# Fitting an antibody to the C-terminal surface of YabA

The surface covered by this binder lies toward the C-terminus of YabA, the replication initiation control protein of Streptococcus mutans serotype c. It is made of helices and loops that mix charged and aromatic side chains. The binder was an antibody Fv. All structures and binding outcomes described here were computed predictions, and none was measured.

Target sequence: MDKKDLFDVFDGFSQNLMETLAEAEALKKQVQDLVEQNASLRLENDKLRDRLSHFSQMEESDPSSKAISSRKENLENIYEDGFHICTFFYGQRRENNEDCAFCMELLYRE

Starting binder: VH: QVQLVQSGAEVKKPGASVKVSCKGSGYNLKYHYLHWVRQAPGQRLEWIGEIAFKGDIARYNQKFKGRVTLTVDISASTAYMELSSLRSEDTAVYYCARLKSLDSSFDIWGQGTLVTVSS VL: DVVMTQSPLSLPVTPGEPASISCRSSQSLYHSKRGSYLNWYLQKPGQSPQLLIYGASNRASGVPDRFSGSGSGTDFTLKISRVEAEDVGVYYCMQSRRLPFTFGQGTKVEIK

In silico complex, binder last:
């Protein structure tokens, strides 16, 4: 192997490292964008939940079983609209509207 | 298409432990509980417990409290049931099953794993 | 625990004749929004159990329409309108209303 062939191998390796670094930076940017989108959606969900809690408080002159029943009906509607209501996936859209055992447990299991 | 495939038969001595695996394929496990049920020869089916594939949440039949441990490996889509301090009464076929939450029914069952406890 | 009681425990039948299996629970399995948490399973010889009926009366996918379930609350019935040779095995009711889930004793259906 002559010296020129050896340096060509190192140049090829260096090119590959530069390309890999560029791909890593692009992926990092995509992850950062998704994290920001996720944070924005969570803030919007929290704001909507605060408004719903405010309406529930205005309805609750009698906080007993009626209040509990009304909250379950709200959660049931959110789930039927295609969203998770469980602690693991709250506010996320259900993939292909597949059932979620954790949501169903919250709604129905005693 | 959707399947639960269990590990093979085991022969154990009293006092030993056994660990049975249950691998799911063809569906998304992260939204479900996987349940374990056993059947001793000539006896009815008996519920052992359930485990979530997310959050490491397990619930057990009190009959087995302290002897059974349910675990999951989400990346391998595999659940495990470990039963310790084996007795001859633990000789049974052990099944894993998926609970379809909307219907509250076991719509998918593994093929079963025979565990024999003999001296 | 919810106790599940089946009758009969043994049911020899002639092919083409109807069969009926009873299941009773010690507590109500009824939920006002979900119906009754009662399932029926068939375990054919050498096989895993397979779901026949959920919610007391709903046939699982692929189950022939000769199988039907009825009842609510505490008293449930599985009917086979015309028993076929492939229907032999042990039939179990199960409640999924409360943990631990519990099964009936089983009803062995066999051809005379």
């Amino acid at each position: 192997m002559d010296k020129k062939d050896l340096f060509d191998v190192f140049d090829g390796f260096s090119q590959n490292l530069m390309e890999t670094l560029a791909e890593a930076e692009a992926l990092k940017k995509q992850v950062q964008d998704l994290v920001e989108q996720n944070a924005s959606l969570r803030l919007e969900n929290d704001k909507l939940r605060d408004r719903l809690s405010h309406f529930s408080q205005m309805e609750e002159s009698d906080p007993s079983s009626k209040a509990i029943s009304s909250r379950k009906e709200n959660l049931e509607n959110i789930y039927e609209d295609g969203f998770h209501i469980c602690t693991f996936f709250y506010g996320q859209r259900r993939e292909n509207n597949e059932d979620c055992a954790f949501c169903m447990e919250l709604l129905y299991r005693e | 298409q959707v399947q639960l495939v269990q590990s093979g038969a085991e022969v154990k001595k009293p006092g030993a432990s056994v660990k049975v695996s249950c691998k799911g394929s063809g569906y998304n496990l992260k939204y479900h509980y996987l349940h374990w049920v056993r059947q001793a020869p000539g006896q009815r089916l008996e519920w052992i417990g359930e485990i979530a594939f997310k959050g490491d949440i397990a619930r057990y039949n009190q009959k087995f409290k302290g002897r059974v441990t349910l675990t999951v490996d989400i990346s391998a889509s595999t659940a495990y049931m470990e039963l310790s301090s084996l007795r001859s009464e633990d000789t049974a076929v052990y099944y894993c099953a998926r609970l379809k939450s909307l219907d509250s029914s076991f719509d998918i069952w593994g093929q079963g794993t025979l565990v024999t406890v003999s001296s | 625990d919810v106790v599940m009681t089946q009758s009969p425990l043994s049911l020899p039948v002639t092919p083409g004749e109807p069969a009926s299996i009873s299941c009773r629970s010690s507590q109500s399995l009824y939920h006002s929004k979900r119906g009754s948490y009662l399932n029926w399973y068939l375990q054919k010889p050498g096989q895993s159990p397979q779901l026949l009926i959920y919610g007391a009366s709903n046939r699982a996918s692929g189950v022939p329409d000769r199988f039907s379930g009825s009842g609510s609350g505490t008293d449930f019935t599985l009917k086979i309108s015309r028993v076929e040779a492939e229907d032999v095995g042990v039939y179990y009711c199960m409640q999924s209303r409360r943990l631990p889930f519990t099964f009936g004793q089983g009803t062995k259906v066999e051809i005379k």

The prefixes H: and L: mark the binder's heavy and light chains, and unprefixed residues belong to YabA. Numbering is sequential along each chain. Each design was built on, and compared with, the best so far, called the template.

## Design 1

H:His32Tyr + H:Leu102Lys + L:Ser36Asn was predicted to bind better than the starting binder, and became the template. The starting binder had no reliable placement on YabA, but this one settled. In CDR-H1, H:Tyr32 hydrogen-bonded to Glu98 and lay against it, while H:Lys102 in CDR-H3 rested on Asp99. L:Asn36 made no lasting contact. A hydroxyl and a positive charge plausibly suited this acidic loop, though no substitution was tested alone.

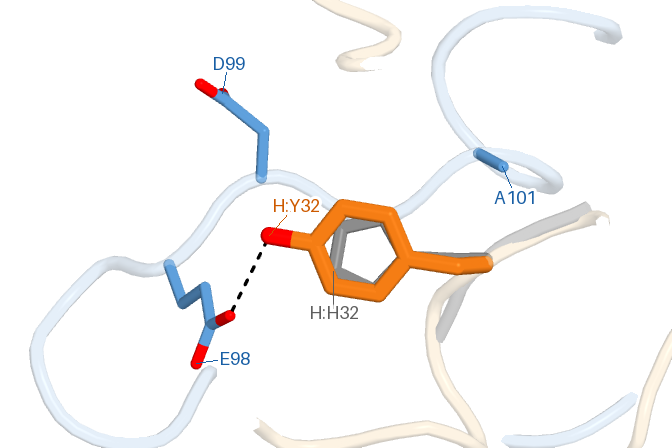
H:His32Tyr near Glu98, Asp99 and Ala101, with the old side chain gray, the new one orange and target residues blue. These views use one predicted model apiece and draw its polar contacts as dashes; the text counts only contacts that most of the models share.

## Design 2

With H:Asn28His + H:Tyr31Ile + H:Tyr33Leu + L:Lys33Tyr, binding was expected to fall far below the template's. No dependable complex emerged. In the template, H:Tyr31 had hydrogen-bonded to His84 and nestled among Phe89, Glu98 and Cys100. H:Asn28 had hydrogen-bonded to Glu95 and Glu98, and H:Tyr33 to Glu105, while L:Lys33 had formed a salt bridge with Glu76. Isoleucine and leucine lack tyrosine's ring and hydroxyl, which probably contributed to the loss.

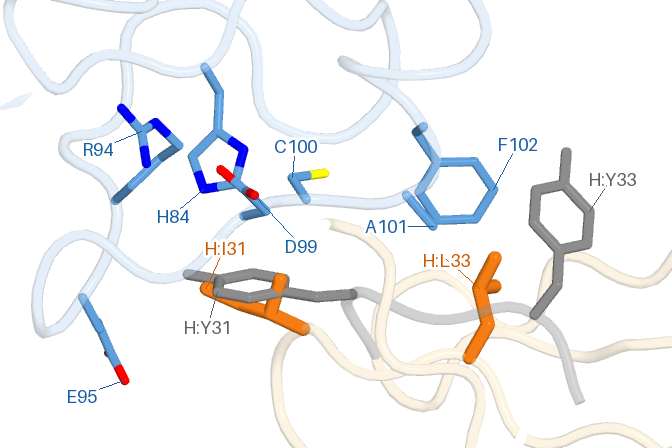
H:Tyr31Ile and H:Tyr33Leu among target residues including His84, Glu95, Ala101 and Phe102.

## Design 3

The predicted effect of H:Tyr27Lys + H:Gly55Ile + L:Arg34Thr was strongly detrimental, leaving the binder's position uncertain. H:Tyr27 had only grazed Glu98, and H:Gly55 Phe88, while L:Arg34 had leaned on Tyr108. Such modest contacts hardly explained so large a drop. Glycine permits turns that isoleucine resists, so CDR-H2 may have been distorted.

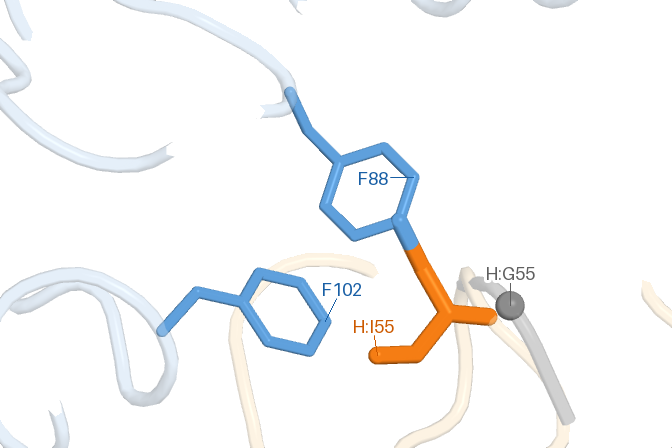
H:Gly55Ile near Phe88 and Phe102, with the old binder laid onto the new pose.

## Design 4

H:Tyr32His + H:Lys54Tyr + H:Lys102Leu lowered the modelled affinity, and the binder no longer docked convincingly. Two substitutions undid changes from Design 1, removing the side chains that had met Glu98 and Asp99. This may have been enough to account for the decline, so the effect of tyrosine at H:54, where lysine had touched Phe88, Phe89 and Phe102, stayed unclear.

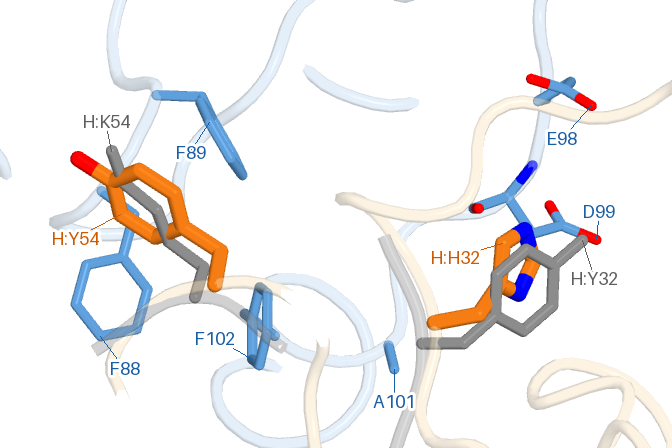
H:Lys54Tyr and H:Tyr32His with Phe88, Phe89, Glu98, Asp99 and Phe102.

## Design 5

Comparing H:Lys30Phe + H:Ser101Met + L:Arg97Lys with the template gave the predicted advantage to the template. The variant found no clear binding mode. Previously, H:Lys30 had formed a salt bridge with Glu95, and L:Arg97 another with Glu110, while H:Ser101 sat against Ala101 and Met104. Phenylalanine cannot form a salt bridge, and methionine may have crowded the target helix.

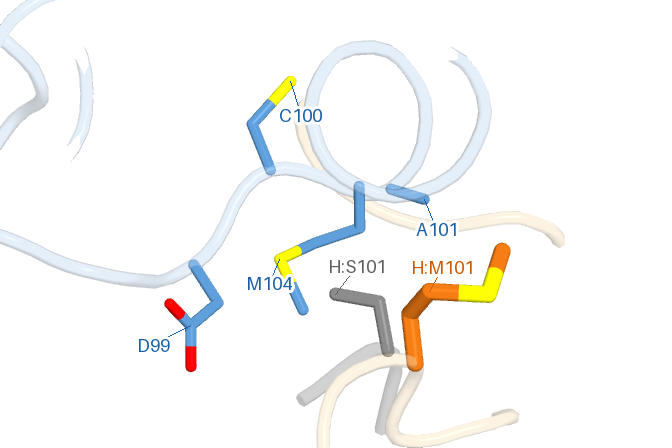
H:Ser101Met beside Asp99, Cys100, Ala101 and Met104.

## Design 6

The Fv with H:Lys54Val + H:Ser105Glu was a stronger predicted binder than the template, and replaced it. H:Val54 touched Phe88, Phe89 and Phe102, just as lysine had, and neither residue at H:105 held a contact. The partners were thus unchanged, but valine plausibly covered this oily patch without the cost of partly burying a charge. An indirect contribution from H:Glu105 remained possible.

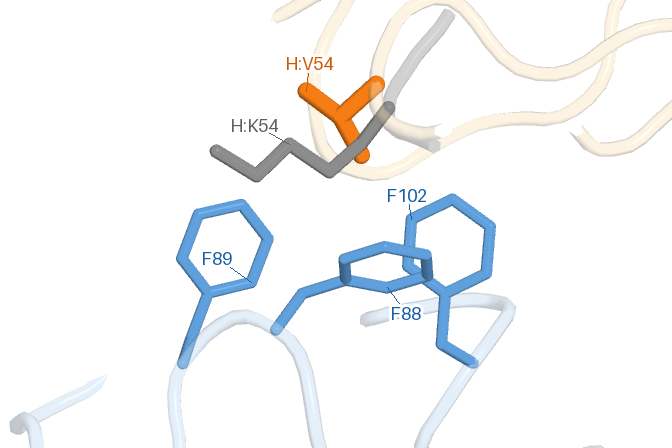
H:Lys54Val beside Phe88, Phe89 and Phe102.

## Design 7

H:Lys102Tyr + L:His31Phe was computed to bind far worse than the template, with no trustworthy placement. H:Lys102 had lain against Asp99 and Met104. L:His31 had rested on Tyr108 and hydrogen-bonded to its backbone. Phenylalanine keeps a ring but cannot make that bond, and tyrosine removed a positive charge beside an acid. Either loss could have mattered.

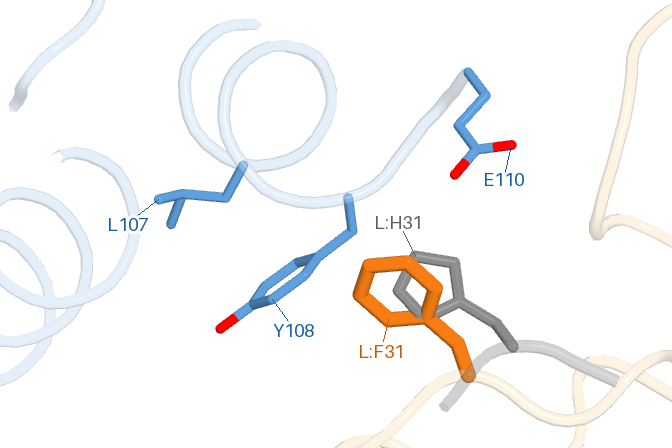
L:His31Phe near Leu107, Tyr108 and Glu110.

## Design 8

Once H:Asn28Thr + H:Tyr32Thr was introduced, binding was expected to decrease, and the complex became ill-defined. The template had hydrogen bonds from H:Asn28 to Glu95 and from H:Tyr32 to Glu98. Threonine can also donate a hydrogen bond, but was probably too short to reach these carboxylates.

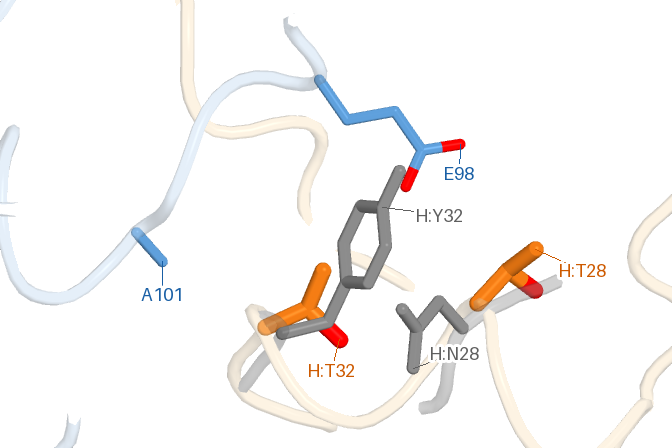
H:Tyr32Thr and H:Asn28Thr near Glu98 and Ala101, with the old binder laid onto the new pose.

## Design 9

The modelled effect of H:Tyr32His + H:Leu34Met + H:Val54Glu + H:Lys102Leu was severely detrimental, and no orientation was reliable. The two reversions of Design 4 recurred, now with a carboxylate replacing the valine that had faced the phenylalanines. Glutamate is costly to strip of water and probably suited that patch poorly. H:Leu34 had no regular contact to lose.

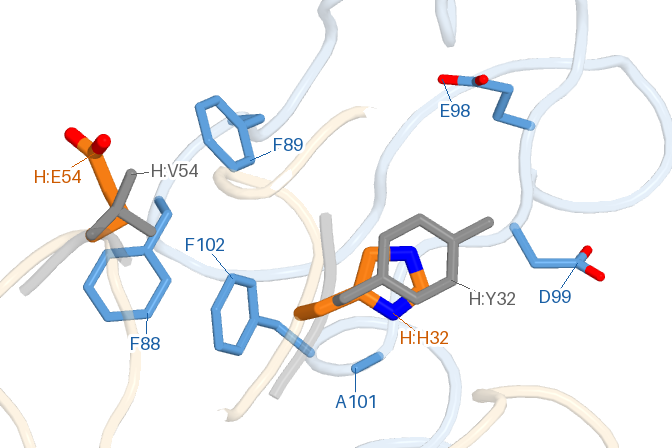
H:Val54Glu and H:Tyr32His with Phe88, Phe89, Glu98, Asp99 and Phe102.

## Design 10

When the binder was modified by H:Val54Lys + L:Lys33Arg, its predicted affinity fell. L:Arg33 kept lysine's contacts with Glu76 and Tyr108 and added a salt bridge to Glu73. Elsewhere, H:Tyr33 lost its packing against Glu105, and L:Arg98 its salt bridge to Glu110. Lysine's return to the phenylalanine patch may have outweighed the new ion pair, a reading consistent with Design 6.

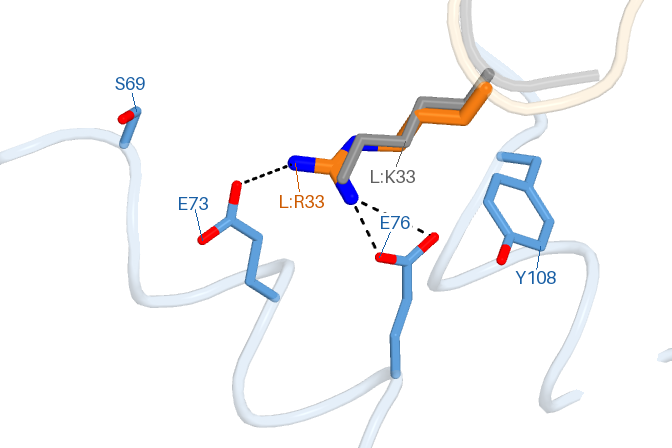
L:Lys33Arg near Ser69, Glu73, Glu76 and Tyr108.

## Design 11

Between L:Lys33Asn + L:Arg97Ala and the template, predicted binding favored the template. L:Asn33 stayed on Tyr108 but exchanged the Glu76 salt bridge for a hydrogen bond to Lys72. L:Ala97 gave up the bridge to Glu110, as did the neighboring L:Arg98. New hydrogen bonds, including those to Arg109 from H:Ser104 and the backbones of L:Ser96 and L:Ala97, apparently did not compensate.

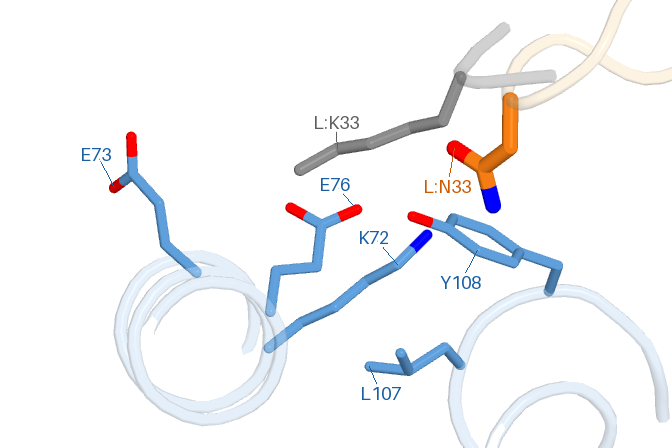
L:Lys33Asn with Lys72, Glu73, Glu76, Leu107 and Tyr108.

## Design 12

The Fv carrying H:Tyr31Asp + H:Arg59Lys was a much weaker predicted binder, without a settled position. H:Tyr31 had been embedded among His84, Phe89, Glu95, Glu98 and Cys100. Aspartate would leave that space underfilled and likely repel the glutamates. H:Arg59 had paired with Glu105, close to the like-charged Arg109. Lysine preserved its charge and was presumably the milder substitution.

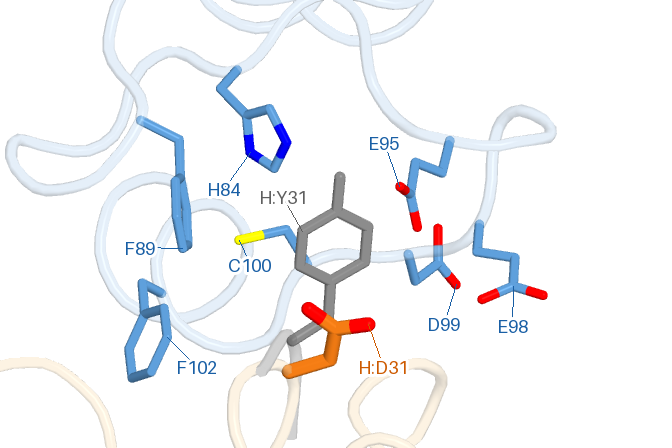
H:Tyr31Asp among target residues including His84, Phe89, Glu95, Glu98 and Cys100.

## Design 13

L:Lys33Asn + L:Arg97Leu was predicted to bind worse than the template. L:Asn33 retained only the contact with Tyr108, and L:Leu97 merely brushed Glu110. Contacts also shifted around H:Asn28 and H:Tyr32. As in Design 11, both substituted positions lost their salt bridges, suggesting that positive charge was useful at one or both.

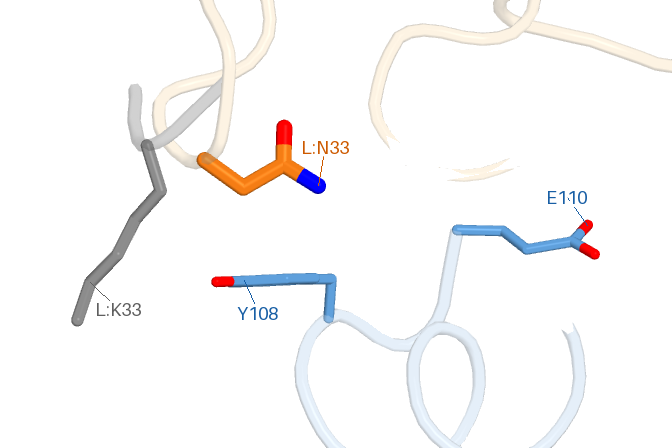
L:Lys33Asn with Tyr108 and Glu110, the old binder laid onto the new pose.

## Design 14

With H:Leu29Ile + H:Asp103Tyr + L:Tyr30Val, binding was expected to weaken, and the docking became uncertain. None of the replaced residues had consistently touched YabA, so contacts did not explain the result. A change in loop shape was one possibility.

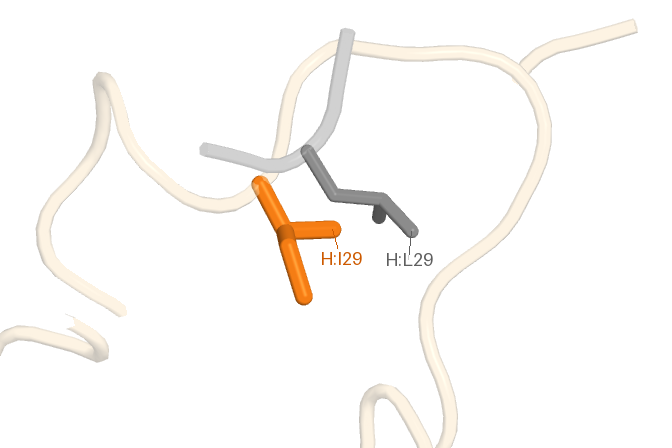
H:Leu29Ile, with no target residue close enough to be drawn.

## Design 15

The computed effect of H:Asn28Thr + H:Tyr32Thr + H:Val54Tyr + L:Tyr37Phe was highly unfavorable, and no credible complex formed. The threonines of Design 8 returned, but the drop was larger, implicating the added substitutions. Tyrosine may have been too bulky for valine's place against the phenylalanines, whereas L:Tyr37 had only skimmed Tyr108.

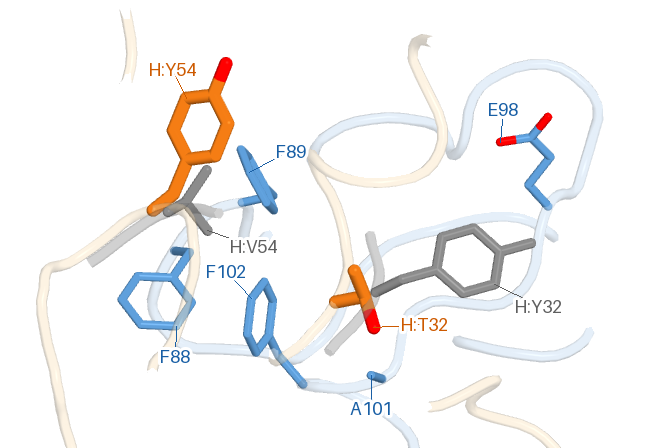
H:Val54Tyr and H:Tyr32Thr with Phe88, Phe89, Glu98, Ala101 and Phe102.

## Design 16

Through H:Leu29Ile + H:Ser104Leu + L:Tyr30Val + L:Tyr37Leu, predicted affinity rose greatly, and this design became the template. None of the new residues held a contact with YabA. H:Asn28 moved its hydrogen bond with Glu95 to that residue's backbone and engaged Glu98 more closely, while H:Tyr32 lost its packing there. H:Arg59 was no longer close to Arg109.

The gain was probably indirect, perhaps arising from loop shape or reduced repulsion. Since H:Leu29Ile and L:Tyr30Val also appeared in Design 14, the difference lay in adding the two leucines, keeping H:Asp103, or both.

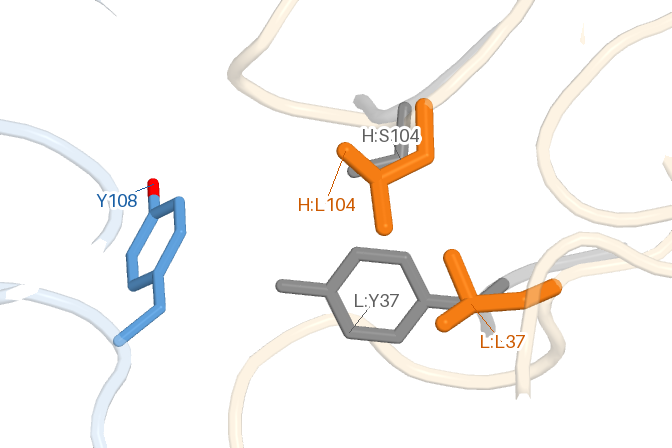
L:Tyr37Leu and H:Ser104Leu with Tyr108.

## The resulting binder

Design 16 was the best overall, with far better predicted binding than the start and a confidently modelled interface. It carried the substitutions of Designs 1, 6 and 16.

Final binder: VH: QVQLVQSGAEVKKPGASVKVSCKGSGYNIKYYYLHWVRQAPGQRLEWIGEIAFVGDIARYNQKFKGRVTLTVDISASTAYMELSSLRSEDTAVYYCARLKSKDLEFDIWGQGTLVTVSS VL: DVVMTQSPLSLPVTPGEPASISCRSSQSLVHSKRGNLLNWYLQKPGQSPQLLIYGASNRASGVPDRFSGSGSGTDFTLKISRVEAEDVGVYYCMQSRRLPFTFGQGTKVEIK

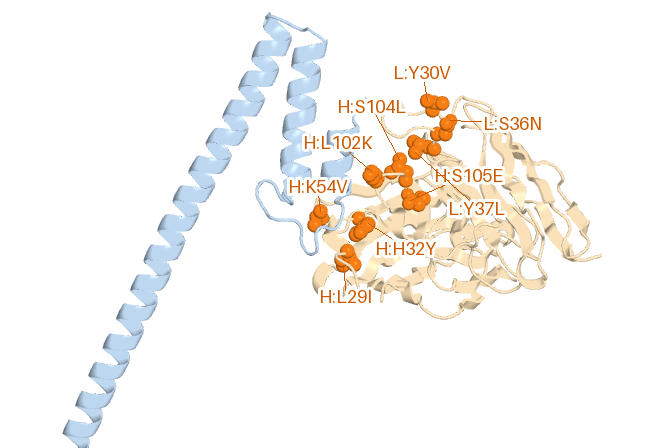
The final complex, with YabA pale blue, the binder pale orange and side chains that differ from the start as orange spheres.

## What YabA wants from a binder

The predictions favored a CDR-H1 that met the acidic loop with hydrogen bonds and positive charge. H:Tyr31 sat at the center, bonded to His84, with H:Asn28 and H:Tyr32 reaching Glu98, H:Lys30 pairing with Glu95, and H:Tyr33 bonding to Glu105 on the adjoining helix. Against Phe88, Phe89 and Phe102, they favored compact nonpolar H:Val54, flanked by H:Ala52 and H:Ile57. In CDR-H3, the best designs kept small H:Ser101 and long, basic H:Lys102.

Near the C-terminus, the favored arrangement had L:His31 bonded to the backbone of Tyr108, and L:Ser32 and L:Arg97 holding Glu110. H:Lys102, L:Lys33 and L:Arg34 all lay against Tyr108 in the final model, which lacked the earlier Glu76 salt bridge.

Designs fared worse in prediction when they replaced the tyrosines at H:31 to H:33, put a charged or bulky residue at H:54, or neutralized the basic residues facing YabA's acids. Because substitutions always came in groups, these preferences remain inferences. The predictions favored keeping the contact residues while varying their neighbors, where changes could either harm or greatly help.